Fitting an antibody to the helical surface of AlpA

A binder at this site has two kinds of chemistry to satisfy. Helices present leucine, isoleucine and methionine side chains, while nearby acids and amides need hydrogen-bond partners if they are to give up their water. The target is the putative DNA-binding transcriptional regulator AlpA from Nesterenkonia, and the binder is an antibody Fv.

Target sequence: MEAENLPPLMTTKQVSELTGIPEGSLKYFRHRGHGGPRSFALTPRAIRYSRESVLEWISERMQADEQISA

Starting design: VH: EVQLVQSGAEVKKPGESLKISCKGSGYTFTDYNIGWVRQMPGKGLEWMGFIRISTSFKNYAPSFQGQVTISADKSISTAYLQWSSLKASDTAMYYCARSRGRMLIQFYASWGQGTLVTVSS VL: DIQMTQSPSSLSASVGDRVTITCRASQSIYKFLAWYQQKPGKAPKLLIYAANKLQSGVPSRFSGSGSGTDFTLTISSLQPEDFATYYCQQSVDLRYTFGQGTKVEIK

Predicted starting complex, target first:
């Protein structure tokens, strides 16, 4: 990330960098279908997260779960 | 107990270089982020930038991009703020602060005592 | 970048008063807002994070509310040690900003 701002569409790696959650954990949440930010397939091989979905998800976790470090 | 101890006050002339330090203790240094905040005399707080210690990922406020360098030395749990050529307008108090958690969505829970930098001819 | 505007810039109040300070963001910052207290010659102190979460060790007379663009810090009953300058700070995007500050003075 040439980071001045968060990109509008984020890769799993970029979400991992922002949140500190390992990419493997993010992939696990995606396979479960819950527990992580909403993702979508931009193409069959390209998973993306909208910036808005990621920020909403982080906001909700901070409300419920402020004591979790990771 | 989490502590951030900053280097002592500096009196410098315009054009001189300066590197000030912020040493963290009482926690795992590489698990958190360090931000730098400027406060000019009689003025409010200005966020300058941060570094994620584990990866050296950095970002700066636009007015400080290219004006200062943020860095860290993990081996001695120390973050740095550096100028290559000071200006009189750099006269200010400089704080380092540690993020509350690991995220790049940051709130600064622990603060250093500040380093006063005075730049005058 | 996201501009944070505090209101008022200063206020005078008596011990025991209910004090309300507001902070407005130029665009939505969700709940990614902190409040800090700073006394003269001292480093800032985190009071509230994530808009409404009380930082450990901070007295319960401090509370925060808001989401999106409009946020409020409330001191329910002002104490002598609460005379200070208060700052809001957004952290929604990788470049953070502080509000200009609100000075709370004794009447």
């Amino acid at each position: 990330m040439e980071a001045e701002n968060l990109p509008p569409l984020m890769t799993t790696k970029q979400v991992s960098e922002l949140t500190g959650i390992p990419e493997g954990s993010l992939k696990y949440f995606r396979h479960r279908g819950h527990g992580g930010p909403r993702s979508f397939a931009l193409t069959p091989r390209a998973i993306r997260y909208s910036r808005e979905s990621v920020l909403e998800w982080i906001s909700e976790r901070m409300q419920a779960d402020e004591q979790i470090s990771a | 107990e989490v502590q951030l101890v900053q280097s002592g006050a500096e009196v410098k002339k315009p054009g001189e270089s300066l590197k000030i330090s912020c040493k963290g203790s009482g926690y795992t240094f590489t698990d958190y982020n360090i931000g730098w905040v400027r406060q000019m005399p009689g003025k409010g707080l200005e966020w300058m930038g941060f570094i994620r210690i584990s990866t050296s990922f950095k970002n700066y406020a636009p007015s400080f991009q290219g004006q200062v360098t943020i860095s860290a030395d993990k081996s001695i749990s120390t973050a740095y703020l550096q100028w290559s050529s000071l200006k009189a307008s750099d006269t200010a108090m400089y704080y380092c602060a540690r993020s509350r958690g690991r995220m790049l969505i940051q709130f600064y829970a622990s603060w250093g005592q500040g380093t006063l930098v005075t730049v005058s001819s | 970048d996201i501009q944070m505007t505090q209101s008022p810039s200063s206020l005078s109040a008596s011990v025991g008063d209910r004090v309300t300070i507001t902070c407005r963001a130029s665009q939505s910052i969700y709940k990614f807002l902190a409040w800090y207290q700073q006394k003269p010659g001292k480093a800032p102190k985190l009071l509230i994070y994530a808009a409404n979460k009380l930082q450990s060790g901070v007295p319960s007379r401090f509370s925060g509310s808001g989401s999106g663009t409009d946020f409020t810090l409330t001191i329910s009953s002002l104490q002598p040690e609460d005379f200070a300058t208060y700052y809001c700070q957004q952290s929604v995007d990788l470049r953070y900003t502080f509000g200009q500050g609100t000075k709370v003075e004794i009447k």

All structures and outcomes here are computed rather than measured, with each effect inferred by comparing predicted interfaces. H: and L: mark the antibody's heavy and light chains, numbered sequentially, and target residues have no prefix. Each step makes substitutions in the incumbent, the best design so far.

Problem: What do H:Gly101Leu in CDR-H3 and L:Tyr30Leu in CDR-L1 do to the starting design?

Solution: Predicted affinity is about the same, so the starting design stays. L:Leu30 rests against Leu55 and Glu56 as the tyrosine does, suggesting that this contact needs no aromatic ring. H:Leu101 only grazes Met62.

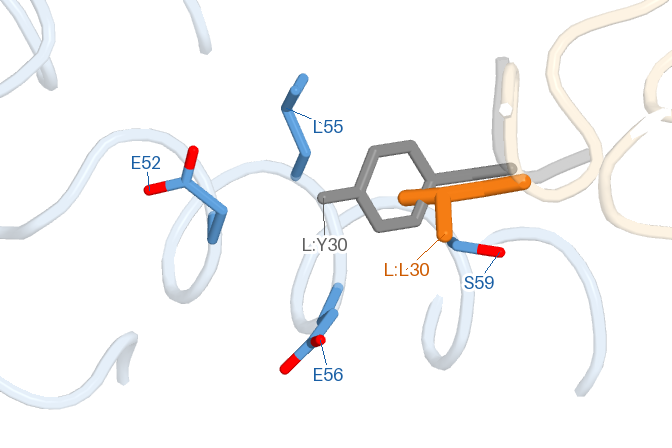
L:Tyr30Leu beside Leu55 and Glu56, with the old side chain gray, the new one orange and target residues blue. Dashes in these pictures mark polar contacts in a single prediction; the text goes by what most predictions agree on, which may be fewer bonds.

Problem: How does CDR-H2 respond to H:Ser56Gly, H:Phe57Leu and H:Lys58Thr?

Solution: Affinity is expected to hold roughly steady, and nothing is kept. None of the old residues has a steady contact. In a shifted pose, H:Leu57 meets Met1 and H:Thr58 pairs its backbone with those of Met1 and Ala3. Lost light-chain contacts with Glu56 and Leu6 may offset these gains.

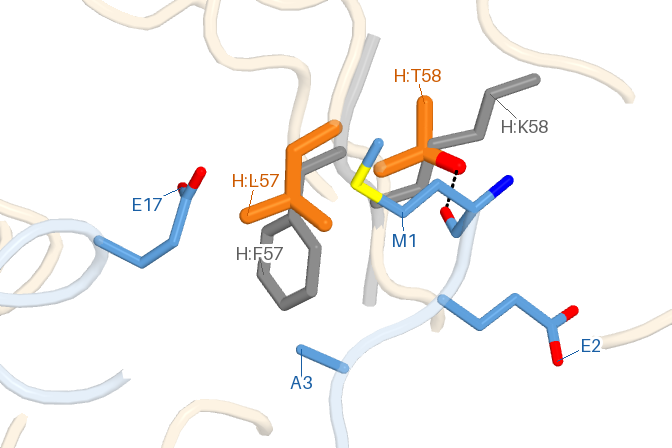
H:Phe57Leu and H:Lys58Thr near Met1, Ala3 and Glu17.

Problem: What follows from L:Tyr30Trp, the framework substitution L:Tyr49Arg and L:Asp93Ser in CDR-L3?

Solution: Predicted affinity is far lower, and the antibody cannot be placed reliably. In the incumbent, L:Asp93 lies against Asn5 and hydrogen-bonds to the Leu6 backbone, while L:Tyr49 skims Glu66. Serine may fall short, or tryptophan may crowd the helix at Leu55, but no single cause is isolated.

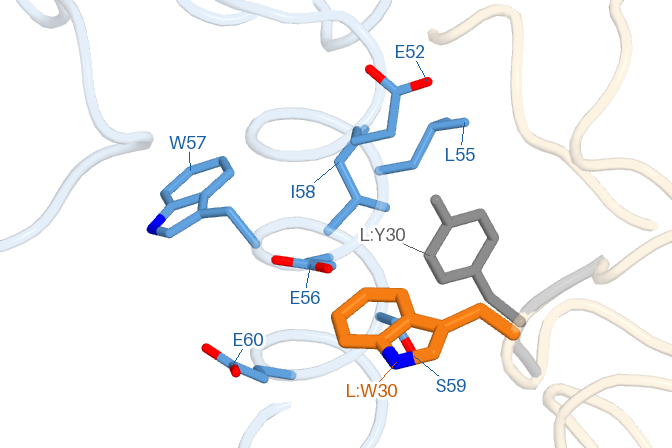
L:Tyr30Trp overlaid on the incumbent's pose, near Leu55, Glu56 and Ser59.

Problem: What about L:Phe32Gly, L:Asn52Tyr and L:Arg95Phe, one in each light-chain loop?

Solution: This step is expected to reduce affinity sharply and yields no trustworthy pose. L:Phe32 covers Leu55, Ile58, Ser59 and Met62, so glycine plausibly leaves a hole over the nonpolar patch. Phenylalanine also cannot reproduce the hydrogen bond from L:Arg95 to Asn5.

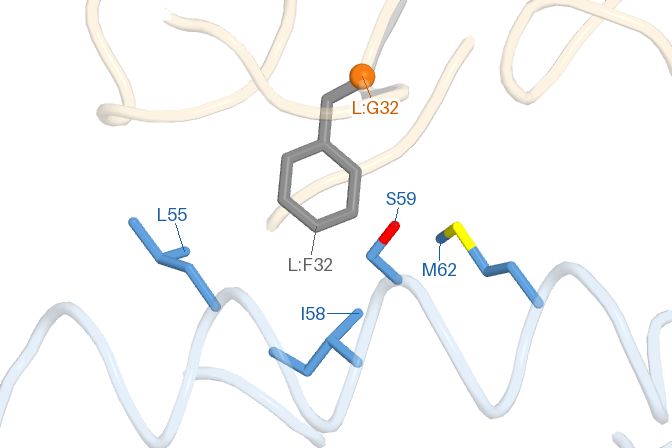
L:Phe32Gly overlaid on the incumbent's pose, facing Leu55, Ile58, Ser59 and Met62.

Problem: How do H:Phe57Leu and H:Lys58Thr fare alongside L:Asp93Asn?

Solution: Predicted affinity hardly moves, and the incumbent stands. Neither heavy-chain position engages the target steadily. L:Asn93 gives up the Leu6 hydrogen bond and only brushes Asn5, which suggests that this bond is dispensable.

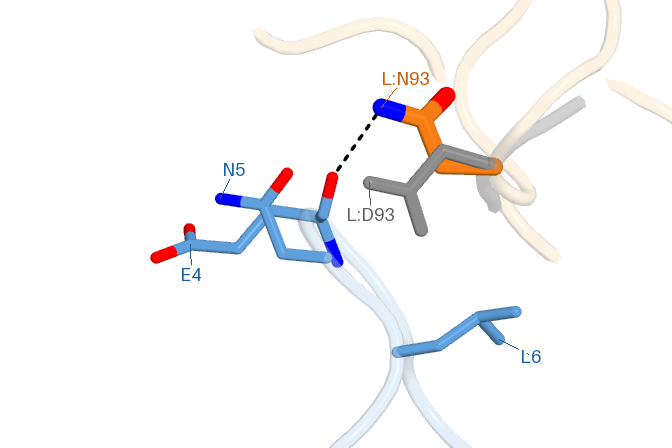
L:Asp93Asn beside Glu4, Asn5 and Leu6.

Problem: What happens with H:Leu104Lys and H:Phe107Val in CDR-H3, plus L:Leu94Ser?

Solution: A large drop in affinity is predicted, with no dependable binding mode. The original side chains sit against Leu18, Met62 and Leu6, respectively. Making one charged, one smaller and one polar probably weakens the hydrophobic packing across the site.

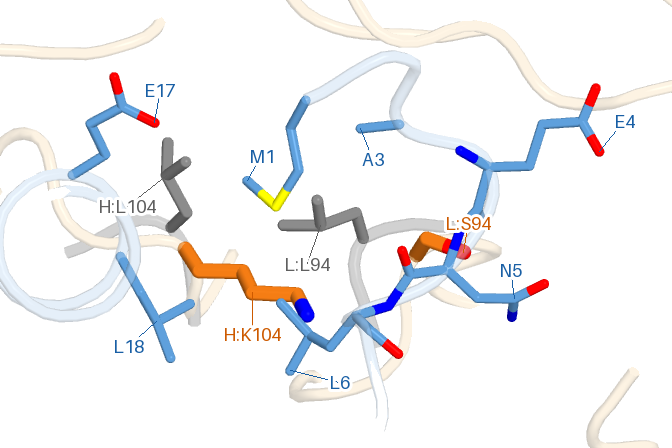
H:Leu104Lys and L:Leu94Ser overlaid on the incumbent's pose, with Leu6, Glu17 and Leu18.

Problem: What comes of pairing H:Lys58Thr with H:Gly101Leu?

Solution: The pair is expected to reduce affinity. Two positions without steady contacts now lightly touch Met1 and Met62, respectively. Both substitutions have appeared in neutral steps, and the contacts do not explain the decline.

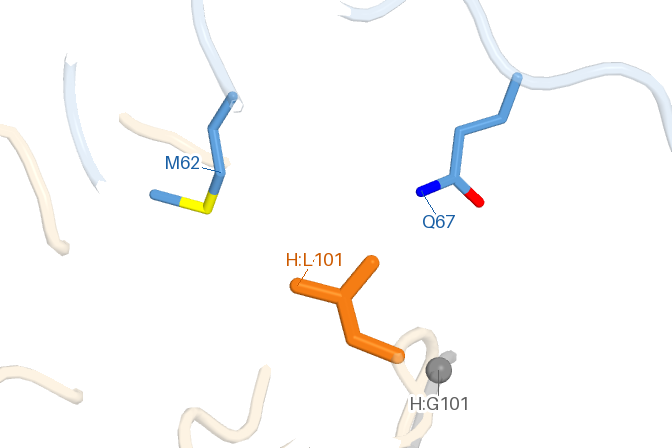
H:Gly101Leu near Met62 and Gln67.

Problem: How does the interface take H:Ile105Asn and L:Tyr49Lys?

Solution: Predicted affinity is much lower, and the pose becomes uncertain. H:Ile105 nestles among Leu18, Ile58 and Met62, where an amide would likely shed water without finding hydrogen-bond partners. The new framework lysine may contribute too.

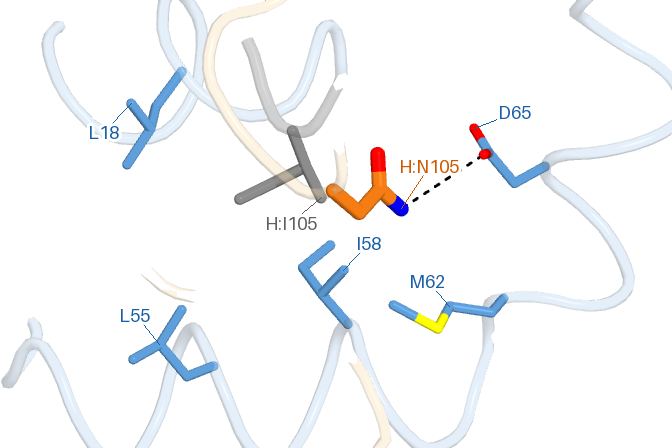
H:Ile105Asn with Leu18, Ile58 and Met62.

Problem: What is the effect of H:Asn59Asp in CDR-H2 and L:Lys53Ser in CDR-L2?

Solution: Predicted affinity is lower. L:Lys53 lies along Gln63 and hydrogen-bonds to its backbone, whereas serine scarcely reaches it. H:Asp59 loses the asparagine's faint contact with Ala3 and Glu4, perhaps because the two acids repel.

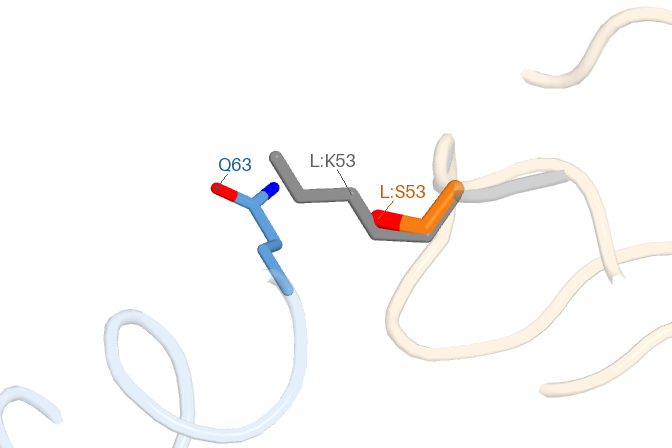
L:Lys53Ser beside Gln63, with the incumbent overlaid on the new pose.

Problem: Where do L:Tyr30Ile, L:Lys31Ser and L:Lys53Tyr lead?

Solution: Expected affinity is essentially unchanged, so the starting design remains the incumbent. L:Ile30 keeps hold of Leu55, L:Ser31 lets go of Gln63, and L:Tyr53 touches Gln63 without the lysine's hydrogen bond. The pose shifts, and CDR-H2 may compensate at Glu17 through a salt bridge from H:Arg52, a hydrogen bond from H:Thr55 and packing by H:Phe57.

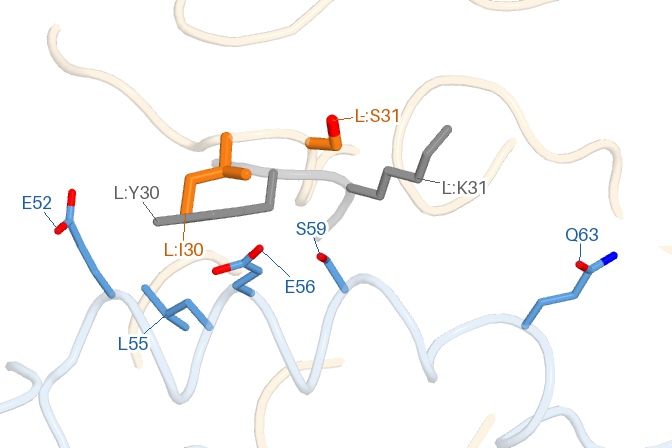
L:Tyr30Ile and L:Lys31Ser along Leu55, Ser59 and Gln63.

Problem: What happens when H:Met103Val, L:Tyr30Ile and L:Asn52Arg come together?

Solution: They are expected to enhance affinity, and all three enter the new incumbent. H:Met103 contacts Thr19, Ile58 and Met62, while the compact valine sits against Ile58 and Ile68. L:Arg52 turns a glancing contact with Gln63 into a hydrogen bond, plausibly through its longer reach, and L:Ile30 covers Leu55.

The same CDR-H2 contacts with Glu17 appear again. Because they and L:Ile30 also occur in the previous, neutral step, the valine or arginine may make the difference, though neither is tested alone.

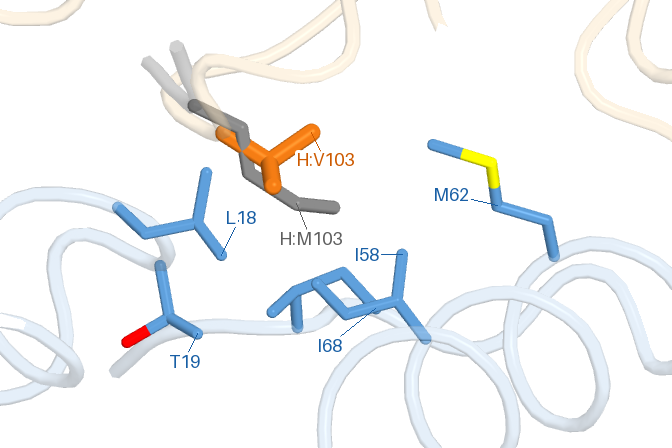
H:Met103Val among Thr19, Ile58, Met62 and Ile68.

Problem: How does this incumbent respond to H:Asn59Tyr and L:Lys31Leu?

Solution: Predicted affinity is higher, and both substitutions are carried forward. Where asparagine hardly reaches the target's N-terminal loop, H:Tyr59 lies against Ala3 and Asn5, and H:Phe57 joins it at Ala3. L:Leu31 keeps the lysine's contact with Gln63 without the charge. L:Lys53 trades packing against Asp65 for a salt bridge, while L:Arg52 loses its Gln63 hydrogen bond. Broader loop coverage and the new charge pair could both contribute.

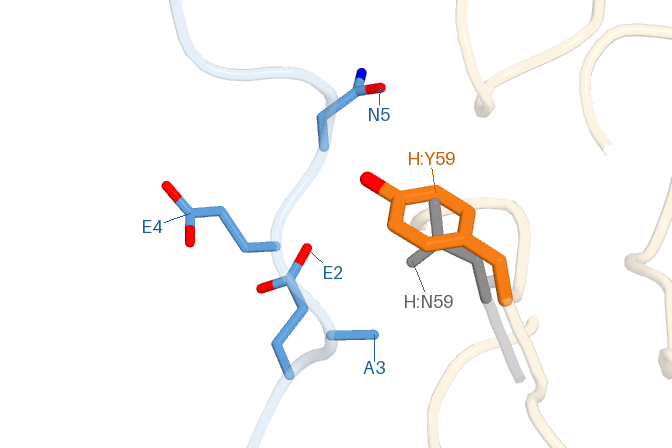
H:Asn59Tyr beside Ala3, Glu4 and Asn5.

Problem: What do H:Phe57Gly and L:Leu31Ile bring?

Solution: They are expected to reduce affinity greatly. Glycine removes the ring that spans Ala3 and Glu17, and L:Ile31 contacts Ser59 instead of Gln63. H:Thr55 releases Glu17, H:Tyr59 leaves Asn5 and H:Val103 leaves Ile58. New backbone hydrogen bonds from H:Tyr60 to Met1 and Ala3 apparently cannot make up for this.

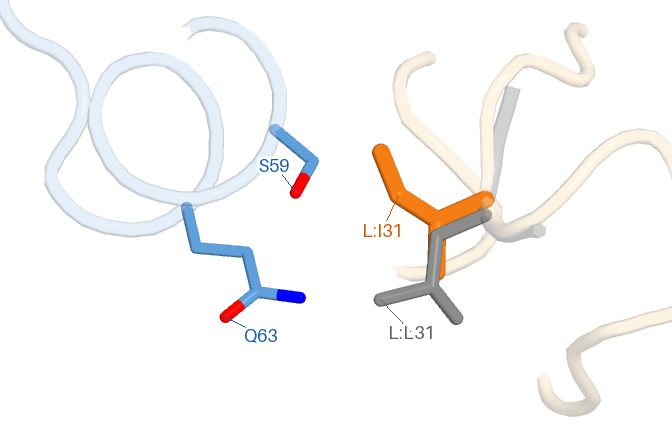
L:Leu31Ile with Ser59 and Gln63.

Problem: What results from H:Arg102Val, H:Val103Asn and L:Lys53Gln?

Solution: Predicted affinity falls steeply, and no convincing pose emerges. H:Arg102 has only marginal contacts, so the other two are easier to rationalize. Asparagine puts a polar group where valine meets Ile58 and Ile68, and neutral glutamine cannot form the salt bridge with Asp65.

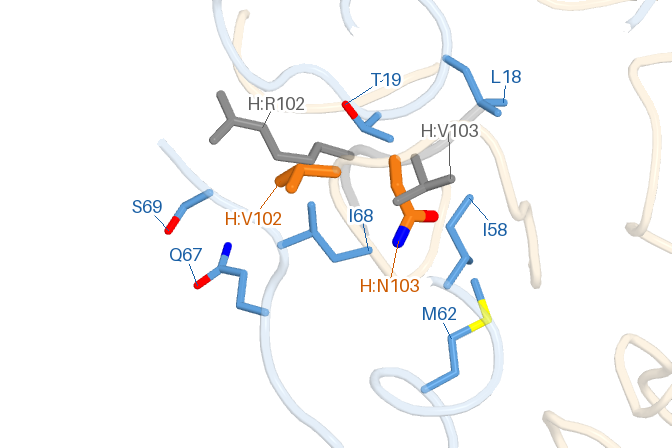
H:Val103Asn and H:Arg102Val overlaid on the incumbent's pose, near Thr19, Ile58 and Ile68.

Problem: How does CDR-H3 fare with H:Arg100Gln and H:Leu104Phe?

Solution: Far lower affinity is predicted, and the antibody's placement is unreliable. Glutamine removes the charge that H:Arg100 pairs with Asp65. H:Leu104 fits against Glu17 and Leu18 and shares a backbone hydrogen bond with Leu18, an arrangement that a bulkier ring might pry apart.

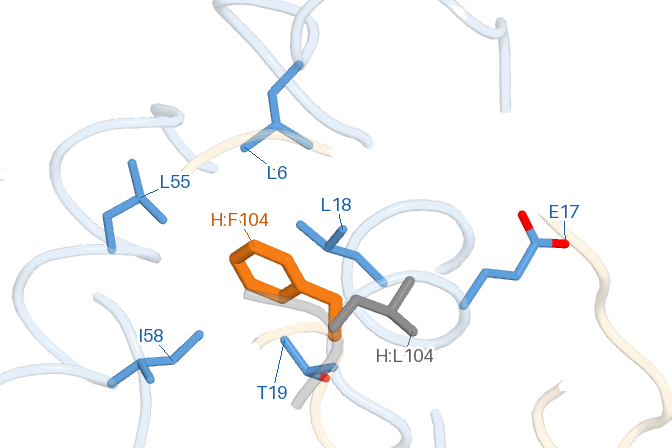
H:Leu104Phe near Leu6, Glu17 and Leu18.

Problem: What about H:Phe57Leu, H:Phe107Val and L:Tyr49Met?

Solution: Replacing these three rings is expected to reduce affinity severely and leaves the pose in doubt. In the incumbent, H:Phe107 covers Met62 and L:Tyr49 hydrogen-bonds to Asp65, roles that valine and methionine seem ill suited to fill. H:Phe57Leu appears in earlier neutral steps, but the ring now engages Ala3 and Glu17, so that tolerance may no longer apply.

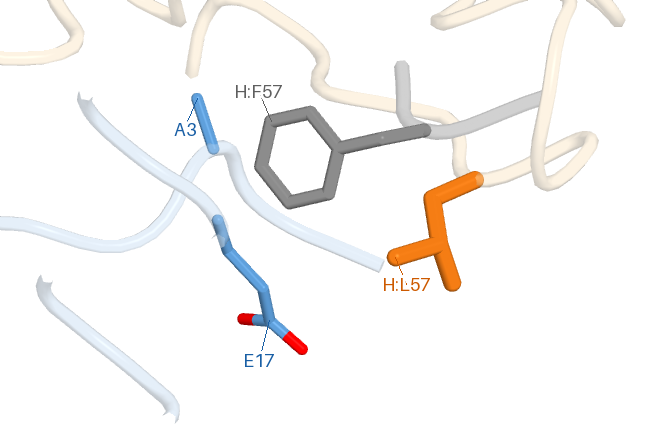
H:Phe57Leu with Ala3 and Glu17.

Problem: What follows from H:Ile105Val and H:Phe107Asp?

Solution: Predicted affinity is much lower. H:Val105 keeps Leu18 but loses Ile58, and H:Asp107 only grazes Met62, probably a poor partner for a carboxylate. The pose shifts and finds some new packing, but Glu17 loses its salt bridge with H:Arg52 and its hydrogen bond with H:Thr55.

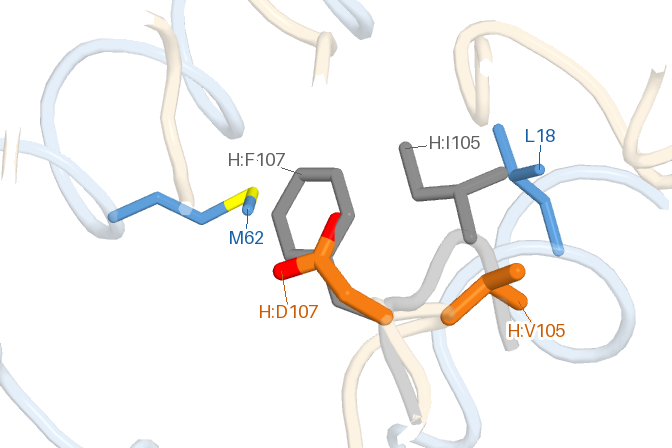
H:Ile105Val and H:Phe107Asp near Leu18 and Met62, with the incumbent overlaid on the new pose.

The best design overall carries H:Asn59Tyr, H:Met103Val, L:Tyr30Ile, L:Lys31Leu and L:Asn52Arg. Its interface is modelled with confidence, and its predicted affinity is far higher than that of the starting design.

Final design: VH: EVQLVQSGAEVKKPGESLKISCKGSGYTFTDYNIGWVRQMPGKGLEWMGFIRISTSFKYYAPSFQGQVTISADKSISTAYLQWSSLKASDTAMYYCARSRGRVLIQFYASWGQGTLVTVSS VL: DIQMTQSPSSLSASVGDRVTITCRASQSIILFLAWYQQKPGKAPKLLIYAARKLQSGVPSRFSGSGSGTDFTLTISSLQPEDFATYYCQQSVDLRYTFGQGTKVEIK

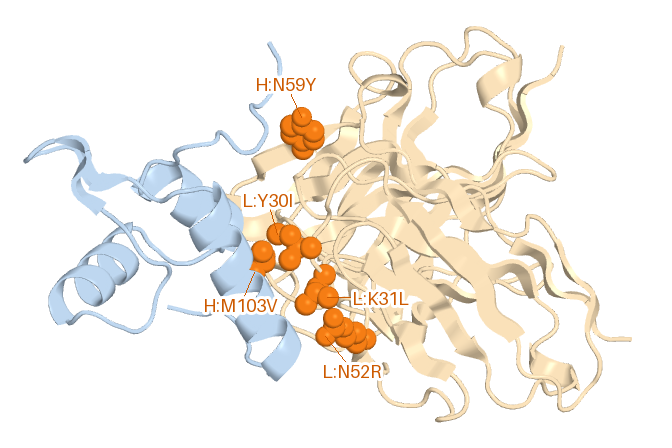
The final complex, with the target pale blue, the antibody pale orange and side chains that differ from the start as orange spheres.

The predictions favor a nonpolar center over Leu18, Leu55, Ile58 and Met62. That means aliphatic side chains at H:Val103, H:Leu104 and H:Ile105, and aromatic rings at H:Phe107 and L:Phe32. Beside them, L:Ile30 occupies a position that also accepts leucine or tyrosine, and L:Leu31 lies against Gln63. H:Phe57, H:Tyr59 and L:Leu94 extend the packing onto the target's N-terminal loop.

At the rim, the favored design gives two of the target's acids polar partners: H:Arg52 and H:Thr55 for Glu17, and H:Arg100, L:Lys53 and L:Tyr49 for Asp65. Since every step combines substitutions, these preferences are inferences from the overall pattern. That pattern argues against putting polar or charged groups in the center, cutting contacting rings down to glycine or valine, and removing the positive charges around Asp65.